The target is an EthD family reductase from the Rhizobium/Agrobacterium group.

Target sequence: MRLAPGKYFLAAGAIWLAMTGAAFAEVTLNVSYSGNSSSHFDRDYYVRMHLPLVQKSWGSYGFEACSAFFPSDDKVGVVAVAVCKFKDKQSLDNAFNSSATAAVLDDVKNFTDLMPNRTISTPF

Starting nanobody, numbered sequentially: QVQLVESGGGLVQAGGSLRLSCAASGSISSMFLVGWYRQAPGKQREVVATSLDGGRTSYADSVKGRFTISRDNDKNTVDLQMNNLKPEDTADYYCRALVLRDGGRASDYWGQGTQVTVSS

A model of the two together, with the target as the first chain:
Amino acid sequence: MRLAPGKYFLAAGAIWLAMTGAAFAEVTLNVSYSGNSSSHFDRDYYVRMHLPLVQKSWGSYGFEACSAFFPSDDKVGVVAVAVCKFKDKQSLDNAFNSSATAAVLDDVKNFTDLMPNRTISTPF
Amino acid sequence: QVQLVESGGGLVQAGGSLRLSCAASGSISSMFLVGWYRQAPGKQREVVATSLDGGRTSYADSVKGRFTISRDNDKNTVDLQMNNLKPEDTADYYCRALVLRDGGRASDYWGQGTQVTVSS
Repeated sequence: MRLAPGKYFLAAGAIWLAMTGAAFAEVTLNVSYSGNSSSHFDRDYYVRMHLPLVQKSWGSYGFEACSAFFPSDDKVGVVAVAVCKFKDKQSLDNAFNSSATAAVLDDVKNFTDLMPNRTISTPF
Repeated sequence: QVQLVESGGGLVQAGGSLRLSCAASGSISSMFLVGWYRQAPGKQREVVATSLDGGRTSYADSVKGRFTISRDNDKNTVDLQMNNLKPEDTADYYCRALVLRDGGRASDYWGQGTQVTVSS
């Protein structure tokens, strides 16, 4: 019994599906600083010095980028937010576990006396 | 002025269990990251398990399901429960703490290590 060559269409479809199944789940590190309009927070240092330090420190660990946001309404109780993206959960863990993390955390004293709050989430 | 002291290492048969303990003393506001690392003879130091403030834990693939990290913030201790030990778990085990101190400083501390030997 000889099988007909009509199976070629199924093989092409299987190849396409295999290529789309290898997505890694990107994660975000959300850093917020609670405070008000009287709080000391050096926005220029944060954007021009601190975020580049973060890139230098974690760039080899699947860190992608941080963006800073400064709420325009001081009633919200937050003076700054950074949204930092990592390739995946393991990349974030590797970055945090690295020897470079101490320098990132120590730099906070150079732009604020507020304590950061950190959460980890998956983008919608 | 933070010191980390490990204890609980020793010789154990394959399939056995050990509990490592690390006590942190000194001027500590909080510990951002605590963890256990290991270095086998002739190899680089590798992460075993870590715990962030806020409760997130992470484990090396080789120890998942066998090892459990726990922390006690009242006593400033971090423990590693190691079950179903294998000869490849033989190493010097080091405690690490990334500590936030008064004045907003952050510093990285390591213990002196405790030896774990798993005999076949």

All structures and outcomes here come from computational prediction rather than measurement, and real binding may differ.

## Mutant 1: R56G

In the binder's CDR2, R56 forms a salt bridge with the target's D93 and lies against its like-charged K89. What happens if glycine replaces it?

Result: The edit is expected to hurt, and the mutant finds no reliable docking position. Losing the salt bridge probably outweighs any relief from repulsion.

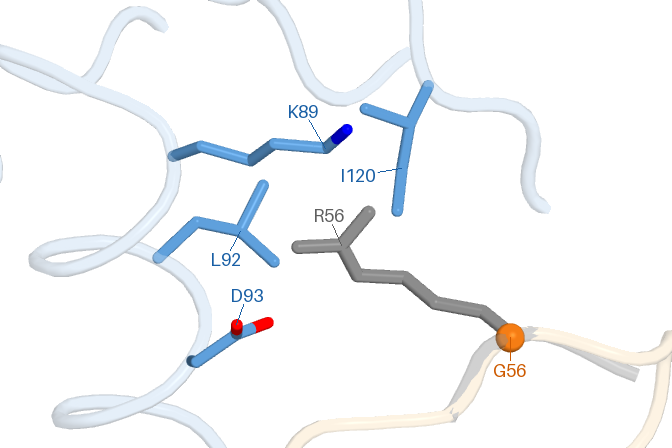
R56G overlaid on the earlier pose, with the old side chain gray, the new residue orange, and the target's K89 and D93 blue. Each close-up shows one of several predicted models, with close polar atoms joined by dashes; only those that persist from model to model count as bonds in the text.

## Mutant 2: R56S

Can serine, small and polar, take over from the binder's R56 beside the target's K89 and D93?

Result: Predicted binding is weaker, and the placement is uncertain. Serine is uncharged and probably too short to replace arginine's link to D93.

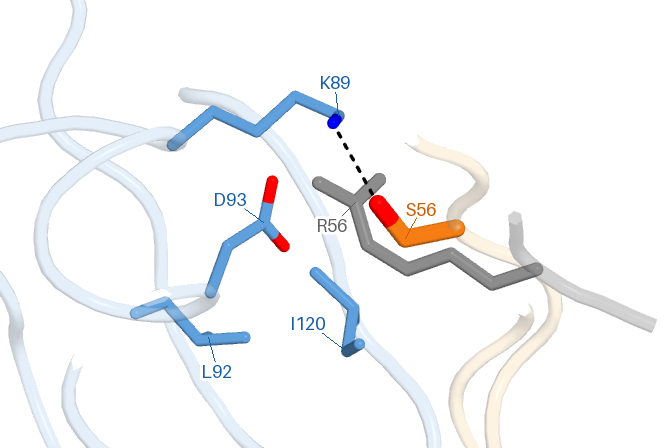
R56S with target residues K89 and D93.

## Mutant 3: L100Y

The binder's L100, in CDR3, rests on L105 in a target helix. How does a larger, aromatic tyrosine fare?

Result: Predicted affinity increases, and this mutant becomes the incumbent. Y100 keeps the L105 contact and also reaches M115 in a target loop, so the ring likely covers more hydrophobic surface.

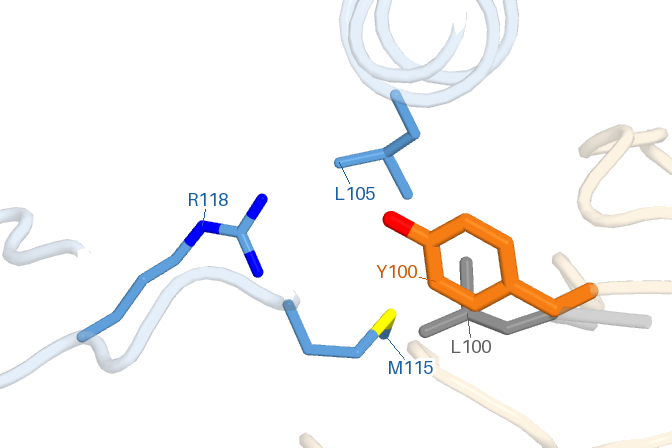
L100Y with target residues L105, M115 and R118.

## Mutant 4: L98E

Also in CDR3, L98 sits against the target's helical T101, A102 and L105. What does glutamate do here?

Result: It is predicted to destabilize the complex greatly, leaving no dependable pose. A carboxylate pressed against this largely nonpolar patch would shed water with little compensation.

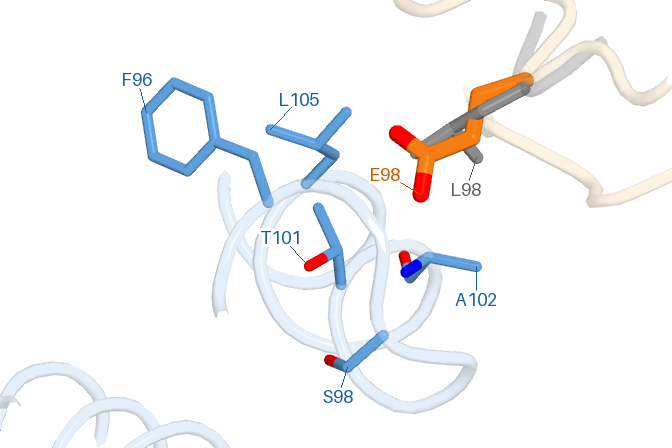
L98E overlaid on the earlier pose, with target residues T101, A102 and L105.

## Mutant 5: F32I

The binder's F32, in CDR1, touches the target's F96 and L105, plus R118 on a strand. Can isoleucine do the same job?

Result: The mutant is inferior by the score. I32 retains only L105, while the binder's R56 stops packing against K89 and its Y100 leaves L105. Isoleucine apparently cannot span the space the ring fills.

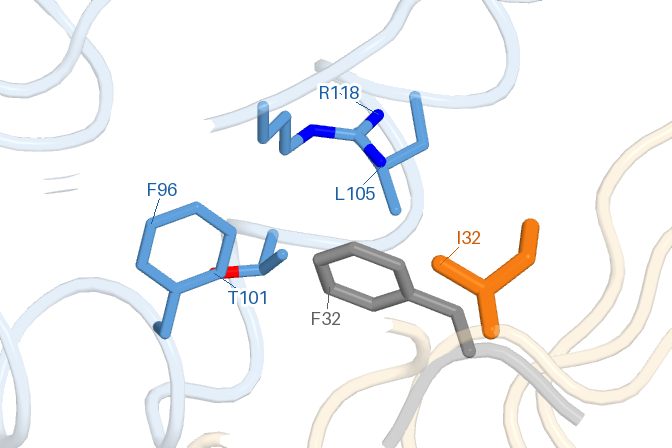
F32I with target residues F96, L105 and R118.

## Mutant 6: A106S

CDR3's A106 nestles against the target's L105 and D106, and its backbone hydrogen-bonds to D106. What follows from adding a hydroxyl?

Result: Predicted binding is much weaker, with no trustworthy arrangement of the complex. The spot may be too snug or too nonpolar for serine, though the contacts hardly explain so large a drop.

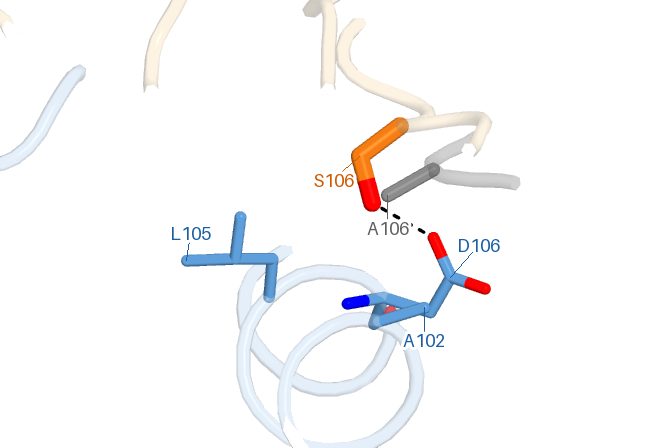
A106S with target residues A102, L105 and D106.

## Mutant 7: R56I

What if hydrophobic isoleucine replaces the binder's R56, which pairs with the target's D93 and leans on K89?

Result: Predicted affinity decreases. I56 meets I120 on a target strand, and the neighboring binder residue T57 gains a backbone hydrogen bond to K89. These gains seemingly fail to repay the lost salt bridge.

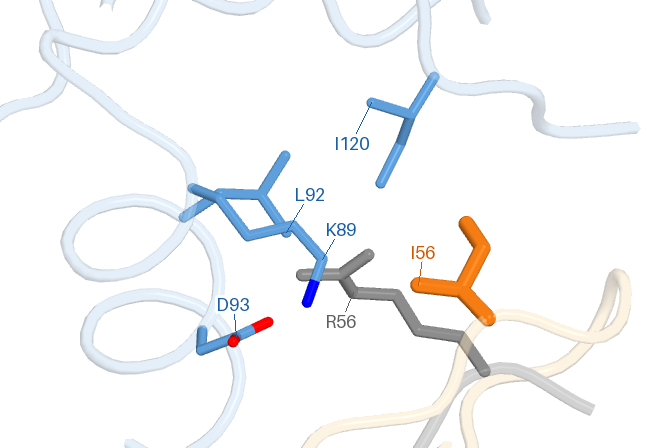
R56I with target residues K89, D93 and I120.

## Mutant 8: L33T

In the incumbent, CDR1's L33 lies against the target's F96. How does the smaller, more polar threonine compare?

Result: This edit is expected to hurt. T33 hydrogen-bonds to the F96 backbone and touches N97, but the binder's L52 moves from F96 to D93. Hydrogen bonds also disappear from binder S58 to target D93, and from binder R96 to the target's S98 backbone. Leucine's bulk may hold these surroundings in place.

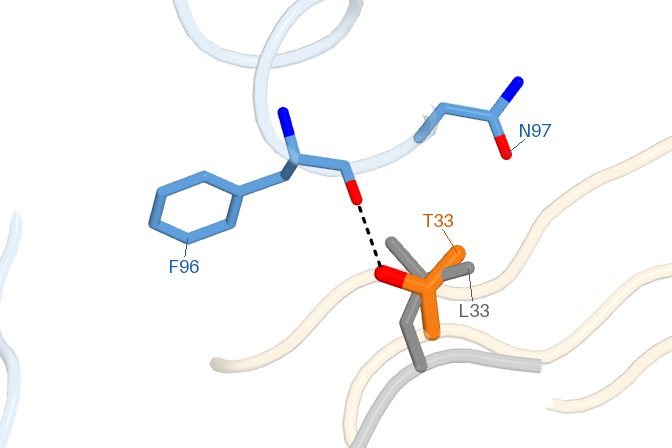
L33T with target residues F96 and N97.

## Mutant 9: L98Y

The binder's L98 covers the target's T101, A102 and L105. What happens with tyrosine in its place?

Result: The mutant is far inferior by the score and cannot be placed with confidence. The ring is probably too large to fit this close to the helix.

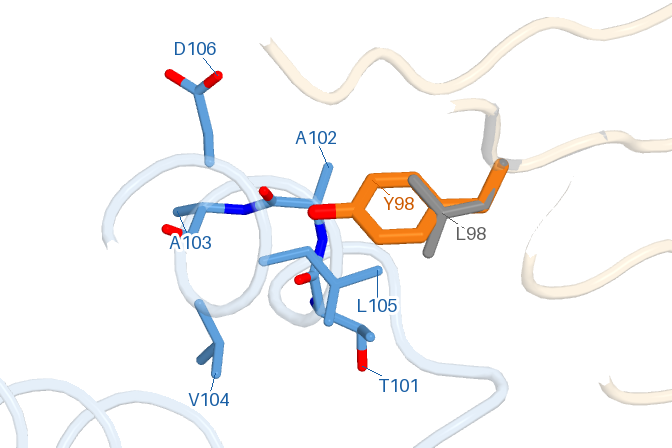
L98Y overlaid on the earlier pose, with target residues T101, A102 and L105.

## Mutant 10: F32Q

Can glutamine stand in for the binder's F32 among the target's F96, L105 and R118?

Result: Predicted affinity decreases sharply, and no convincing pose emerges. A polar amide likely makes a poor partner for F96 and L105, whose side chains offer no hydrogen bonds.

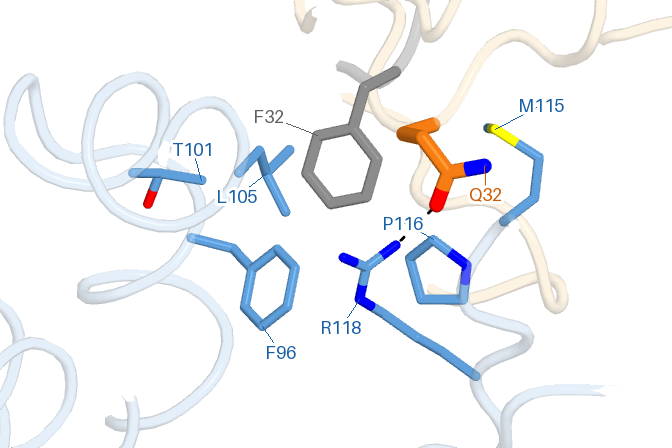
F32Q with target residues F96, L105 and R118.

## Mutant 11: F32K

Lysine has a long carbon chain and a charged tip. How does it fare where the binder's F32 meets the target's F96, L105 and R118?

Result: The edit is predicted to destabilize the complex severely, and the docking is unresolved. Lysine presumably gives up the ring's packing while bringing a positive charge near R118.

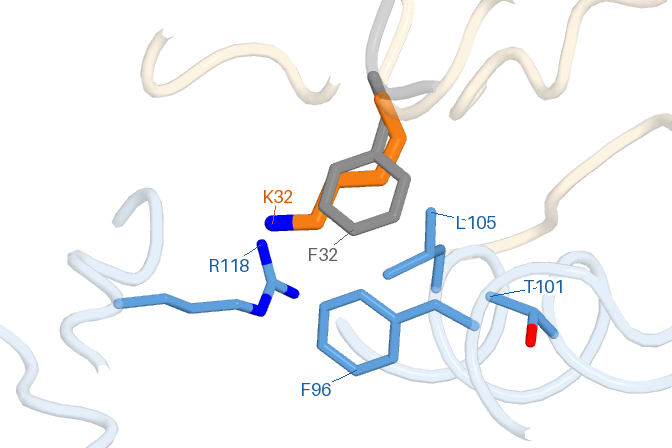
F32K overlaid on the earlier pose, with target residues F96, L105 and R118.

## Mutant 12: T50S

In the incumbent, CDR2's T50 only grazes the target's N97. What does removing its methyl group do?

Result: Predicted binding is stronger, making this the new incumbent. S50 hydrogen-bonds to N97, the binder's V47 also touches N97, and its D108 meets the target's A102. The smaller side chain may let the hydroxyl find a better angle.

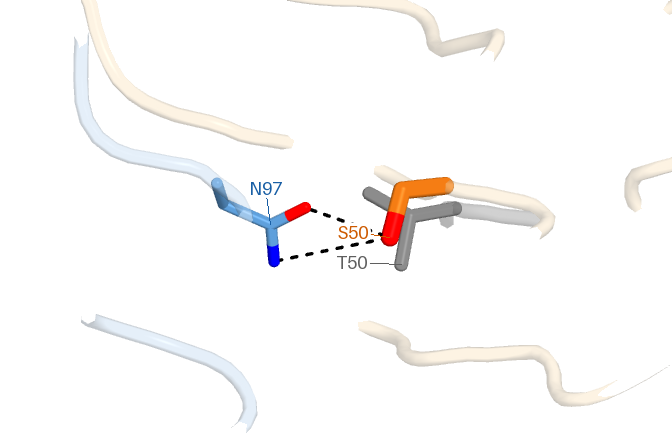
T50S with target residue N97.

## Mutant 13: L33M

The binder's L33 contacts the target's F96. How does methionine, also hydrophobic but longer and unbranched, compare?

Result: It is expected to hurt badly. M33 touches F96 and N97, but the nanobody shifts, breaking the R56 salt bridge to the target's D93 and pulling D108 off the target's A102. Shape seems to matter here as well as hydrophobicity.

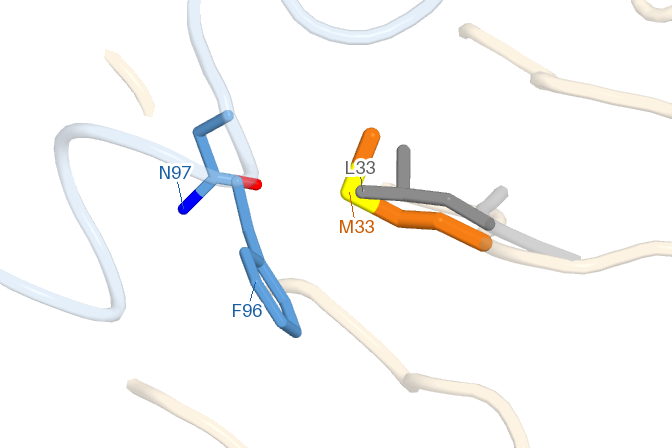
L33M with target residues F96 and N97.

## Mutant 14: L98I

What if the binder's L98, set against the target's T101, A102 and L105, becomes its isomer isoleucine?

Result: The edit is predicted to stabilize the complex and is carried into the incumbent. I98 keeps T101 and A102 but releases L105. At the target's N97, the binder gains packing from L33 and hydrogen bonding from framework Y37, while V47 loses contact. Staying compact and nonpolar with different branching may let the surfaces settle together better.

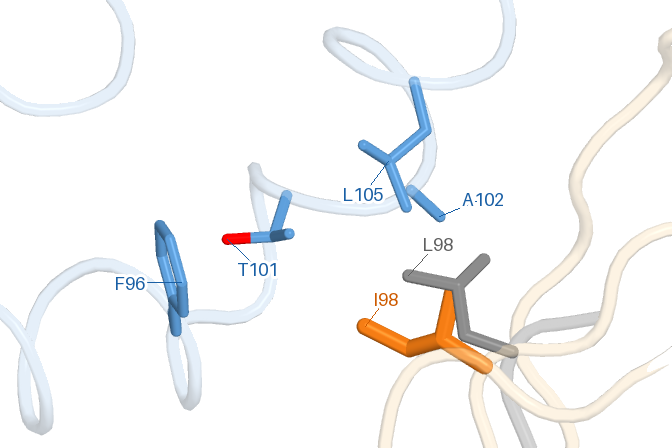
L98I with target residues T101, A102 and L105.

## Mutant 15: R56V

The binder's R56 still pairs with the target's D93 and lies along K89. Can valine take its place?

Result: Predicted binding is weaker. V56 merely brushes K89, and the binder's Y37 loses its hydrogen bond to the N97 backbone. As with glycine, serine and isoleucine, the missing salt bridge is the likely cost.

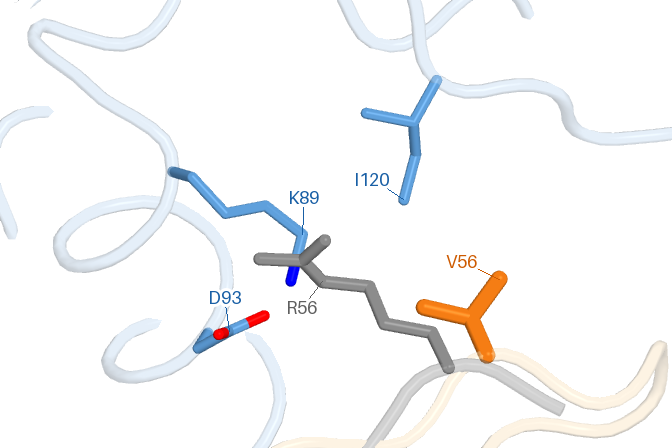
R56V with target residues K89, D93 and I120.

## Mutant 16: R101I

CDR3's R101 has no consistent contact with the target. What does isoleucine change?

Result: Predicted affinity is essentially unchanged, and the incumbent stays. I101 makes no lasting contact either, suggesting this side chain lies outside the interface.

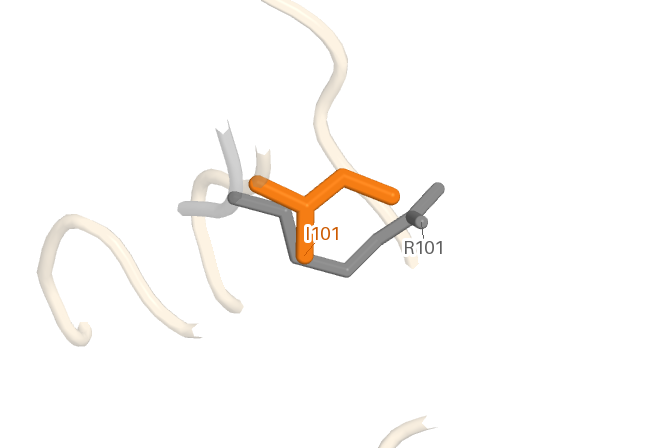
R101I, with no target residue near enough to draw.

## Mutant 17: L52M

CDR2's L52 rests on the target's F96. How does methionine do here?

Result: The mutant is about level by the score, so the edit is not kept. M52 holds F96 and adds D93, but nonpolar contact with an aspartate probably offers little.

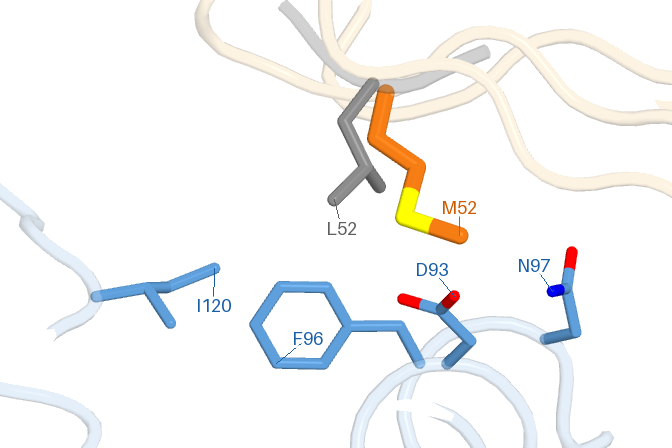
L52M with target residues D93, F96 and N97.

## What this target wants

The best design is mutant 14, which combines L100Y, T50S and L98I. Its predicted binding is far stronger than the starting nanobody's, and its interface is modelled with confidence.

Final sequence: QVQLVESGGGLVQAGGSLRLSCAASGSISSMFLVGWYRQAPGKQREVVASSLDGGRTSYADSVKGRFTISRDNDKNTVDLQMNNLKPEDTADYYCRAIVYRDGGRASDYWGQGTQVTVSS

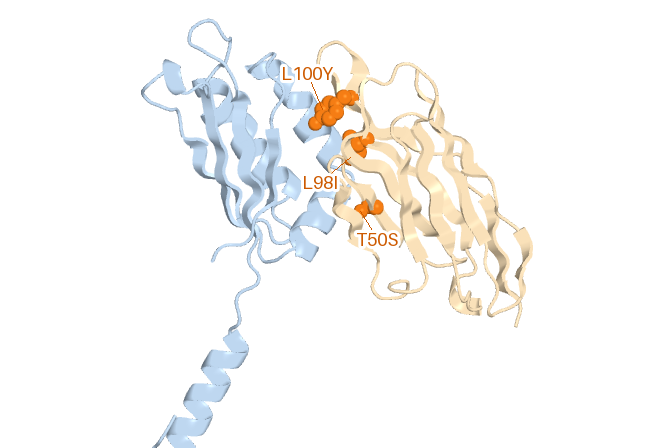
The final complex, with the target pale blue, the binder pale orange, and side chains that differ from the start as orange spheres.

The predictions favor well-fitted hydrophobic side chains over the target's F96, T101, A102 and L105. On the binder, that means phenylalanine at 32, leucine at 33, compact isoleucine at 98 and alanine at 106. Position 52 accepts leucine or methionine. Tyrosine suits 100, where in the final model it covers the target's L105 and M115 and hydrogen-bonds to R118.

Polar contacts complete the modelled interface. The binder's R56 and S58 engage the target's D93, while S50, Y37 and R96 hydrogen-bond to the side chain or backbone of its N97. Arginine is preferred at 56 despite the nearby like charge.

The predictions argue against polar or charged replacements at 32, charge or an aromatic ring at 98, threonine or methionine at 33, serine at 106, and giving up the salt bridge at 56.